Tuning a nanobody against a STAS domain protein

The target was a STAS domain protein from Methanoregulaceae: MSTILQVVEERRGVVPVLFLKGRMDATTSPEAEAHINRLIDAGEHQLVVDLSGLEYISSAGLRVLLAGLKRLKQCGGTMKLSALGPEIRKVFDIAGFNRLFAIHGSLDEALGAGPAT

The starting design was a 124-residue nanobody: EVQLVESGGGVVQPGGSLRLSCAASGFTLSKYNMEWVRQAPGKGPEWVSSILAILDYILYADSVKGRFTISRDNSKNTLYLQMNSLRPEDTALYYCARGGSFENLGSGKPPTYSSQGTLVTVSS

This is the structural model for those sequences.
Amino acid sequence: MSTILQVVEERRGVVPVLFLKGRMDATTSPEAEAHINRLIDAGEHQLVVDLSGLEYISSAGLRVLLAGLKRLKQCGGTMKLSALGPEIRKVFDIAGFNRLFAIHGSLDEALGAGPAT
Amino acid sequence: EVQLVESGGGVVQPGGSLRLSCAASGFTLSKYNMEWVRQAPGKGPEWVSSILAILDYILYADSVKGRFTISRDNSKNTLYLQMNSLRPEDTALYYCARGGSFENLGSGKPPTYSSQGTLVTVSS
Repeated sequence: MSTILQVVEERRGVVPVLFLKGRMDATTSPEAEAHINRLIDAGEHQLVVDLSGLEYISSAGLRVLLAGLKRLKQCGGTMKLSALGPEIRKVFDIAGFNRLFAIHGSLDEALGAGPAT
Repeated sequence: EVQLVESGGGVVQPGGSLRLSCAASGFTLSKYNMEWVRQAPGKGPEWVSSILAILDYILYADSVKGRFTISRDNSKNTLYLQMNSLRPEDTALYYCARGGSFENLGSGKPPTYSSQGTLVTVSS
């Protein structure tokens, strides 16, 4: 069975960017988790996760993002999120993630073209 | 029915401590994001602290970091706020509030806070 989540890793300068495309549920979230953990294990302290292509996220997906943020904060780093669509934004509001993550309207803003808030 | 009952407020001198409790009934406290909010005289509500249902992740407003500790006891279905090193600007009516639930993300607009709150007055 093919995955319904695509995880694409790129770099913008020194910052790794993970693009999550499709659905992040209990079946697909381990792939995203593996990518995040590999980057942290390799010593990356700054990570941007672009959600422009994300159509759905379950509680399992939310746990992956939170666990990654926790690991990054433990090493003095951060996880920034970019380009949340309206459906994902609603889920984040209910989950309380708006107070937790640095969320930006665009990838360029997340990479430091604009202020962090 | 959902109820939140706050207690533990009182009058305390600057530098003192208080522990607020919020007893929940009608729902399982650990399944929801829970918050403390305060309202000082003449001001609007100010968020103080949250504990999220996901991984019991804890957040504090900058103004209280290092002085206040949020916790919950799931066996007593009770939320706590330990307030240390209190300052006059901490004077406010404190409420607990129920936020969103992980298990019902698509439809979760939970009820807010209790009707009373508990008053904390910090003065010499």

The nanobody began without a reliably predicted position on the target. All structures and binding effects here were computed, not measured. Each candidate was made from the best design so far, the incumbent. Numbering runs sequentially along each chain rather than following an antibody scheme, and residues belong to the binder unless labelled as the target's.

Candidate 1. Versus the starting design, G100L in CDR3 was predicted to bind worse. Leucine added bulk where glycine had allowed a flexible backbone, but neither version could be placed reliably, so no contacts explained the result. The start remained the incumbent.

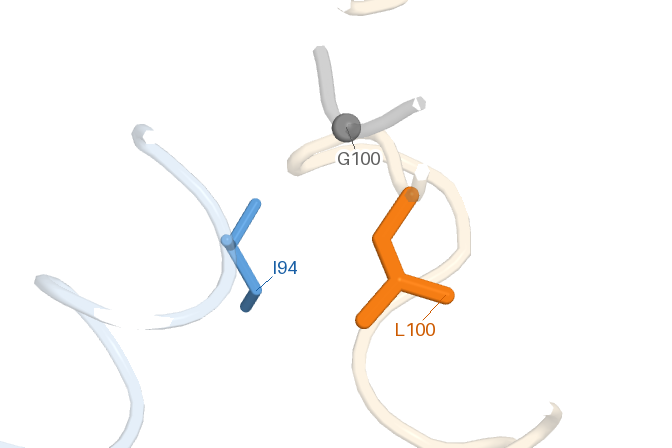
G100L beside target I94, with the old side chain in gray, the new one in orange and the target in blue. Throughout, dashed lines are the polar contacts of just the one model drawn; the text counts only contacts that most of the models share.

Candidate 2. Incorporating L55E in CDR2 was expected to boost affinity greatly. The nanobody now took a well-defined position, with E55 resting against target L66 and forming a salt bridge to target K70. Glutamate probably suited this helix by offering both a short nonpolar stem and a complementary charge. This became the incumbent.

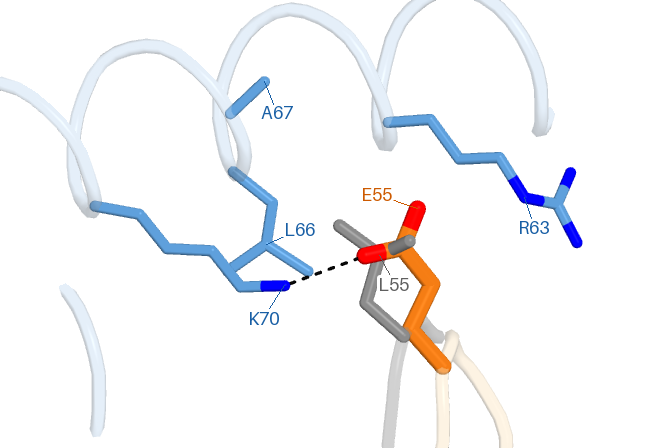
L55E with target R63, L66, A67 and K70.

Candidate 3. N104S in CDR3 likely left complex formation about the same. Asparagine and the smaller serine both only grazed target I94. E55 picked up a salt bridge to target R63 without evident benefit, and the mutation was not kept.

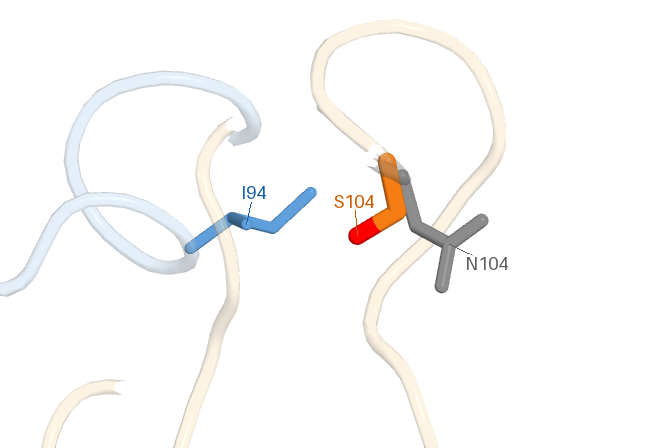
N104S beside target I94.

Candidate 4. The L52Y+L59K variant was predicted to leave the nanobody far less able to bind. In the CDR2 region, L52 had lain against target G96 and L59 against target L100; afterward, no dependable pose remained. A bulky ring or a new charge may have disrupted packing on this loop, though their effects could not be separated. Both leucines stayed.

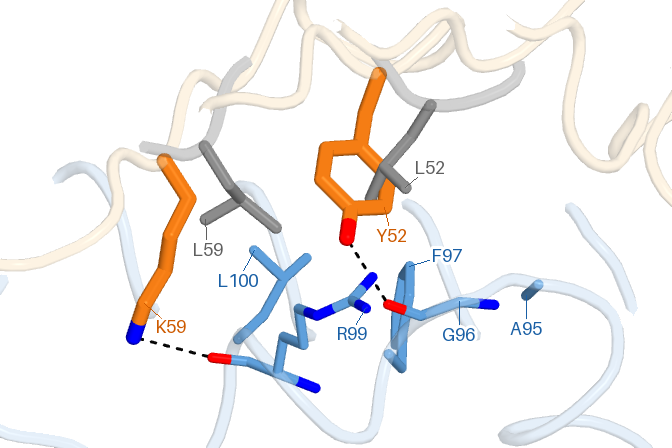
L52Y+L59K with target G96, F97, R99 and L100.

Candidate 5. Against the incumbent, I54E+Y57E in CDR2 was modelled as binding far worse. I54 had nestled among target L62, R63, L66 and F97, while Y57 covered target L66, K70 and L100. The glutamates instead formed salt bridges to target R63 and K70, respectively. Those bridges, even with extra packing by F102 and L105, apparently could not replace the lost hydrophobic contact. The pair was dropped.

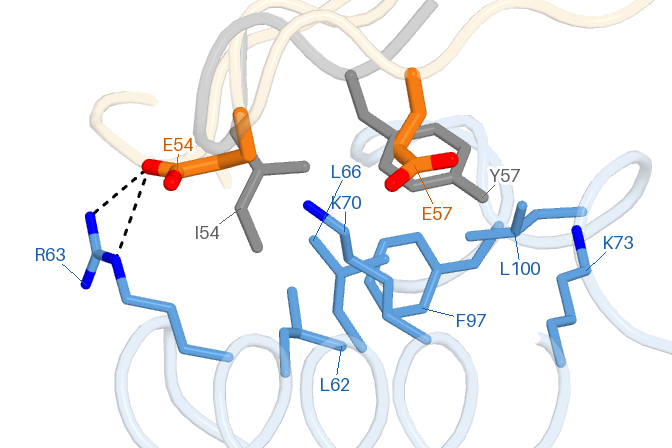
I54E+Y57E with target L62, R63, L66, K70, F97 and L100.

Candidate 6. Introducing L52Q was expected to reduce affinity sharply. Leucine had packed against target G96, whereas the glutamine variant had no clear placement. Since glutamine is similar in size but polar, this suggested a need for nonpolar contact there. L52 was retained.

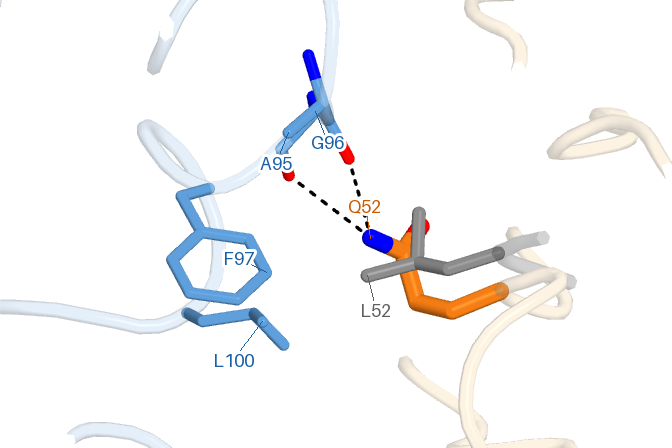
L52Q with target A95, G96, F97 and L100.

Candidate 7. L59P was predicted to disfavor complex formation strongly. Proline kept leucine's contact with target L100 and added target R99. Elsewhere, L52 and L105 gained packing and G100 made a backbone hydrogen bond to target I94, while F102 lost target A95. These contacts did not explain the drop, though proline may have strained the binder's strand. Leucine stayed.

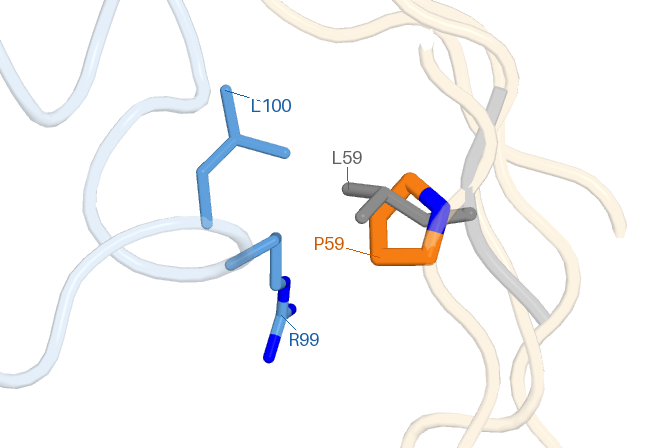
L59P with target R99 and L100.

Candidate 8. The F102L variant in CDR3 was computed to be better able to bind. Phenylalanine had pressed against target S59, L62 and A95, while leucine only brushed target L62, R63 and A95. However, L105 gained contact with target V91, so the smaller side chain may have let the loop settle more comfortably. F102L joined L55E in the incumbent.

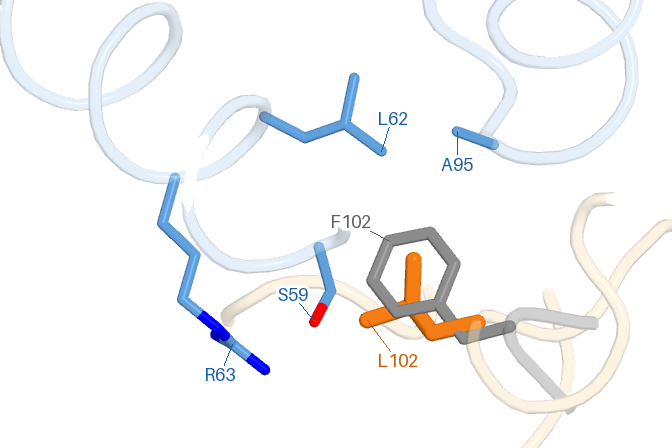
F102L with target S59, L62, R63 and A95.

Candidate 9. Versus the incumbent, S50D+G106H was predicted to bind better. At the start of CDR2, S50 had scarcely reached target R99, but aspartate formed a salt bridge with it. In CDR3, G106 had lacked a steady partner, while histidine leaned on target Y56 and hydrogen-bonded to the backbone of target I57. L52 also gained target F97, and L105 gained target A95. Either mutation could have contributed, and both were carried forward.

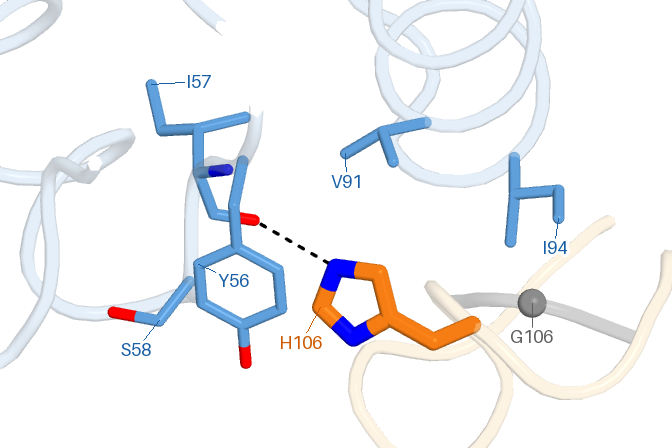
G106H with target Y56, I57 and S58.

Candidate 10. Incorporating K109Q in CDR3 was not expected to alter affinity appreciably. Glutamine preserved lysine's packing against target I94 but gave up its salt bridge to target D93, suggesting that this bridge added little. The incumbent stood.

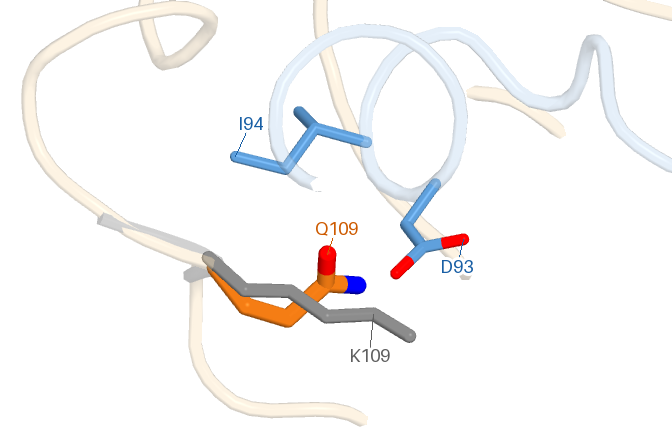
K109Q with target D93 and I94.

Candidate 11. E55D+H106N likely disfavored complex formation. In the incumbent, E55 now paired with target R63; aspartate paired with target K70 instead and still touched target L66. N106 stayed against target Y56 but lacked histidine's hydrogen bond to the backbone of target I57. That loss was a plausible cause, although this pair alone could not establish it. Neither mutation was kept.

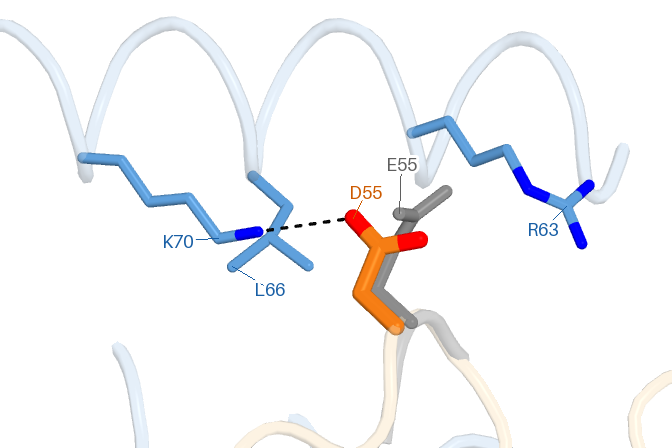
E55D with target R63, L66 and K70.

Candidate 12. The L52Y+I54R variant was modelled as far less able to bind. L52 had contacted target G96 and F97, and I54 target L62, R63, L66 and F97, but the variant had no trustworthy pose. Tyrosine may have crowded the target loop, while arginine would have brought positive charge into a largely nonpolar patch beside target R63. The pair was discarded.

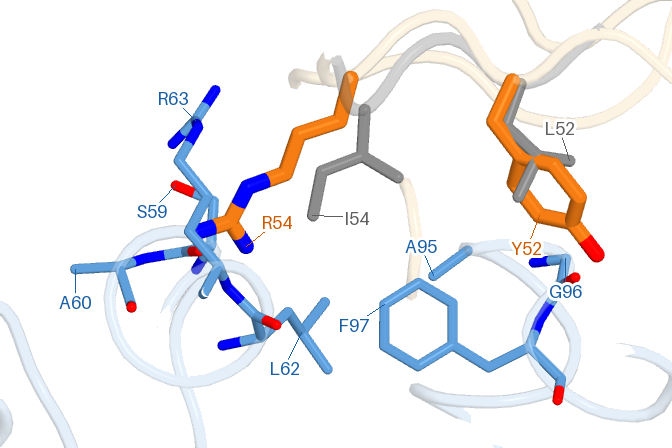
L52Y+I54R laid onto the earlier design's pose, with target L62, R63, G96 and F97.

Candidate 13. Compared with the incumbent, L102D+H106N was predicted to bind far worse. Position 102 traded its packing, now against target S59, for a salt bridge to target R63. N106 held neither of histidine's contacts with target Y56 and I57, and I54 lost target L66. A new charge pair again seemed a poor exchange for close fit, and the incumbent remained.

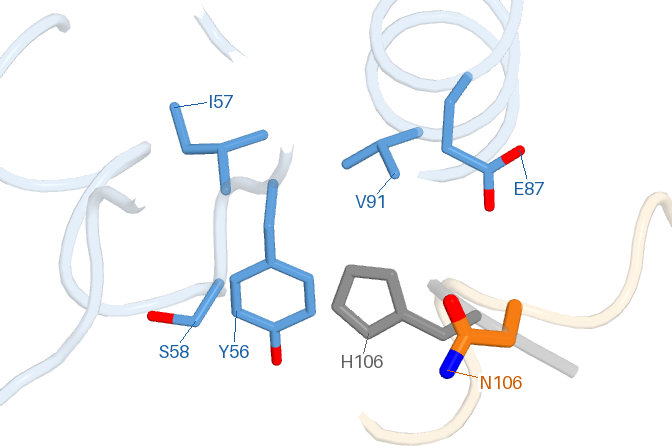
H106N with target Y56, I57 and S58.

Candidate 14. Introducing G100I was expected to reduce affinity greatly. Isoleucine packed against target I94, which glycine had only skimmed, but L105 and K109 both lost their hold on that residue, and K109 lost its bridge to target D93. Together with G100L, this suggested that bulk here disturbed the rest of CDR3. Glycine stayed.

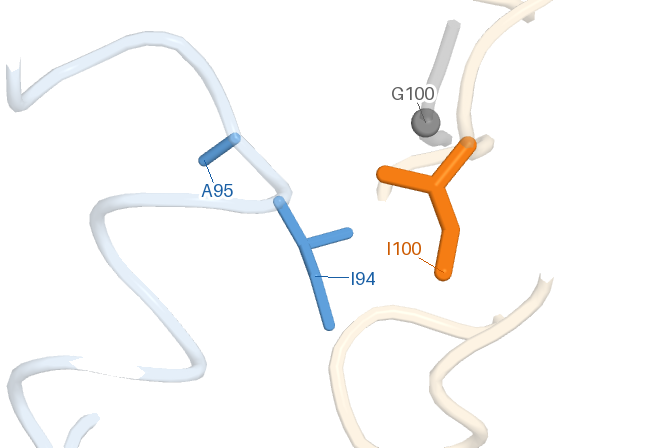
G100I with target I94 and A95.

Candidate 15. N33Q in CDR1 likely hindered complex formation. Asparagine had hydrogen-bonded to the backbone of target I94 and A95, whereas glutamine found no lasting contact, and K109 lost its bridge to target D93. One extra methylene probably put the amide out of register. N33 was retained.

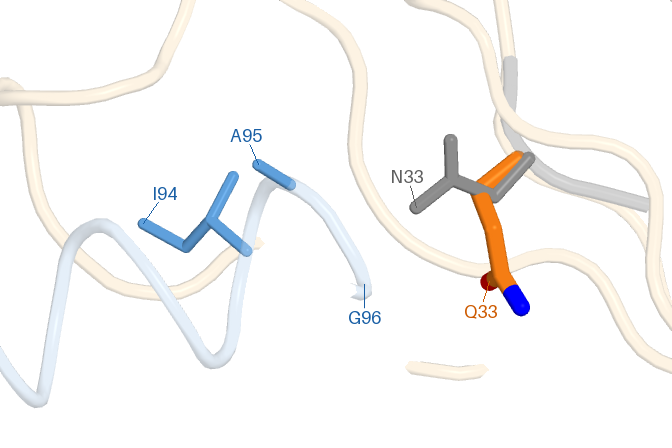
N33Q with target I94, A95 and G96.

Candidate 16. The E55D+K109Q variant was predicted to leave the nanobody about as able to bind. D55 kept glutamate's contacts with target R63 and L66 and added a bridge to target K70, while Q109 kept target I94 but lost target D93. The apparent tolerance for aspartate pointed to H106N as the likelier liability in candidate 11. The incumbent was unchanged.

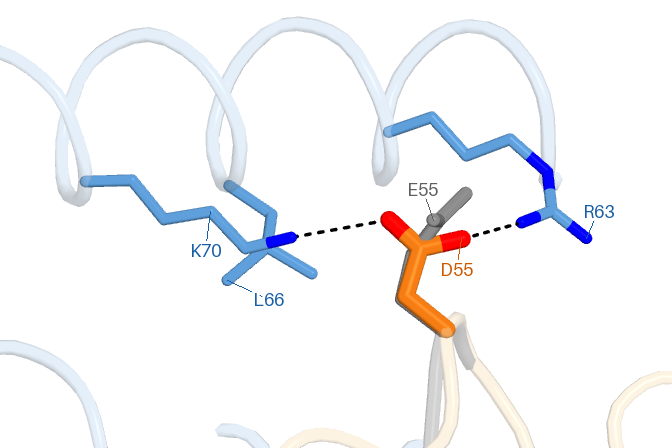
E55D with target R63, L66 and K70.

The best design overall was candidate 9, carrying S50D+L55E+F102L+G106H. It had a confidently modelled interface and was predicted to bind far better than the start.

Its sequence was: EVQLVESGGGVVQPGGSLRLSCAASGFTLSKYNMEWVRQAPGKGPEWVSDILAIEDYILYADSVKGRFTISRDNSKNTLYLQMNSLRPEDTALYYCARGGSLENLHSGKPPTYSSQGTLVTVSS

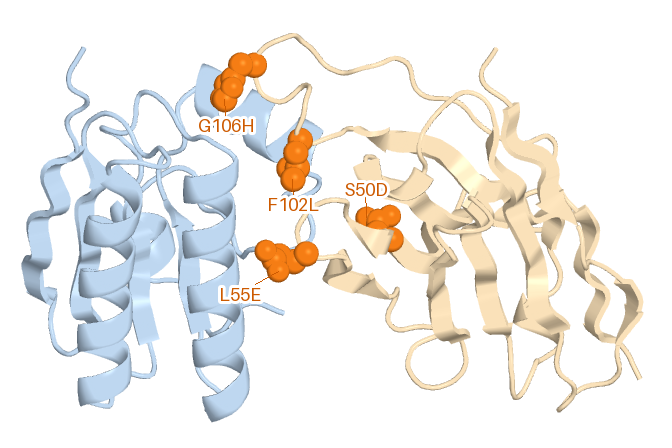
The whole final complex, with the target in pale blue, the binder in pale orange and the side chains that differ from the start as orange spheres.

Against this target, the predictions favored a hydrophobic center. I54 and Y57 covered the target helix around L66, L52 met target G96 and F97, and L105 spanned target S59, L62, V91, I94 and A95. Leucine was preferred to phenylalanine at 102.

Around that center, they favored acidic side chains facing the target's positive charges: glutamate, or probably aspartate, at 55 for target R63 and K70, with D50 and E35 both pairing with target R99. Hydrogen bonds to the target backbone appeared to need a precise reach, supplied by asparagine at 33 and histidine at 106.

The changes they disfavored were bulk at G100, proline at 59, a longer amide at 33, polar replacements for L52, and giving up the packing of I54 and Y57 for salt bridges. Complementary charge seemed most useful where it left the hydrophobic center intact.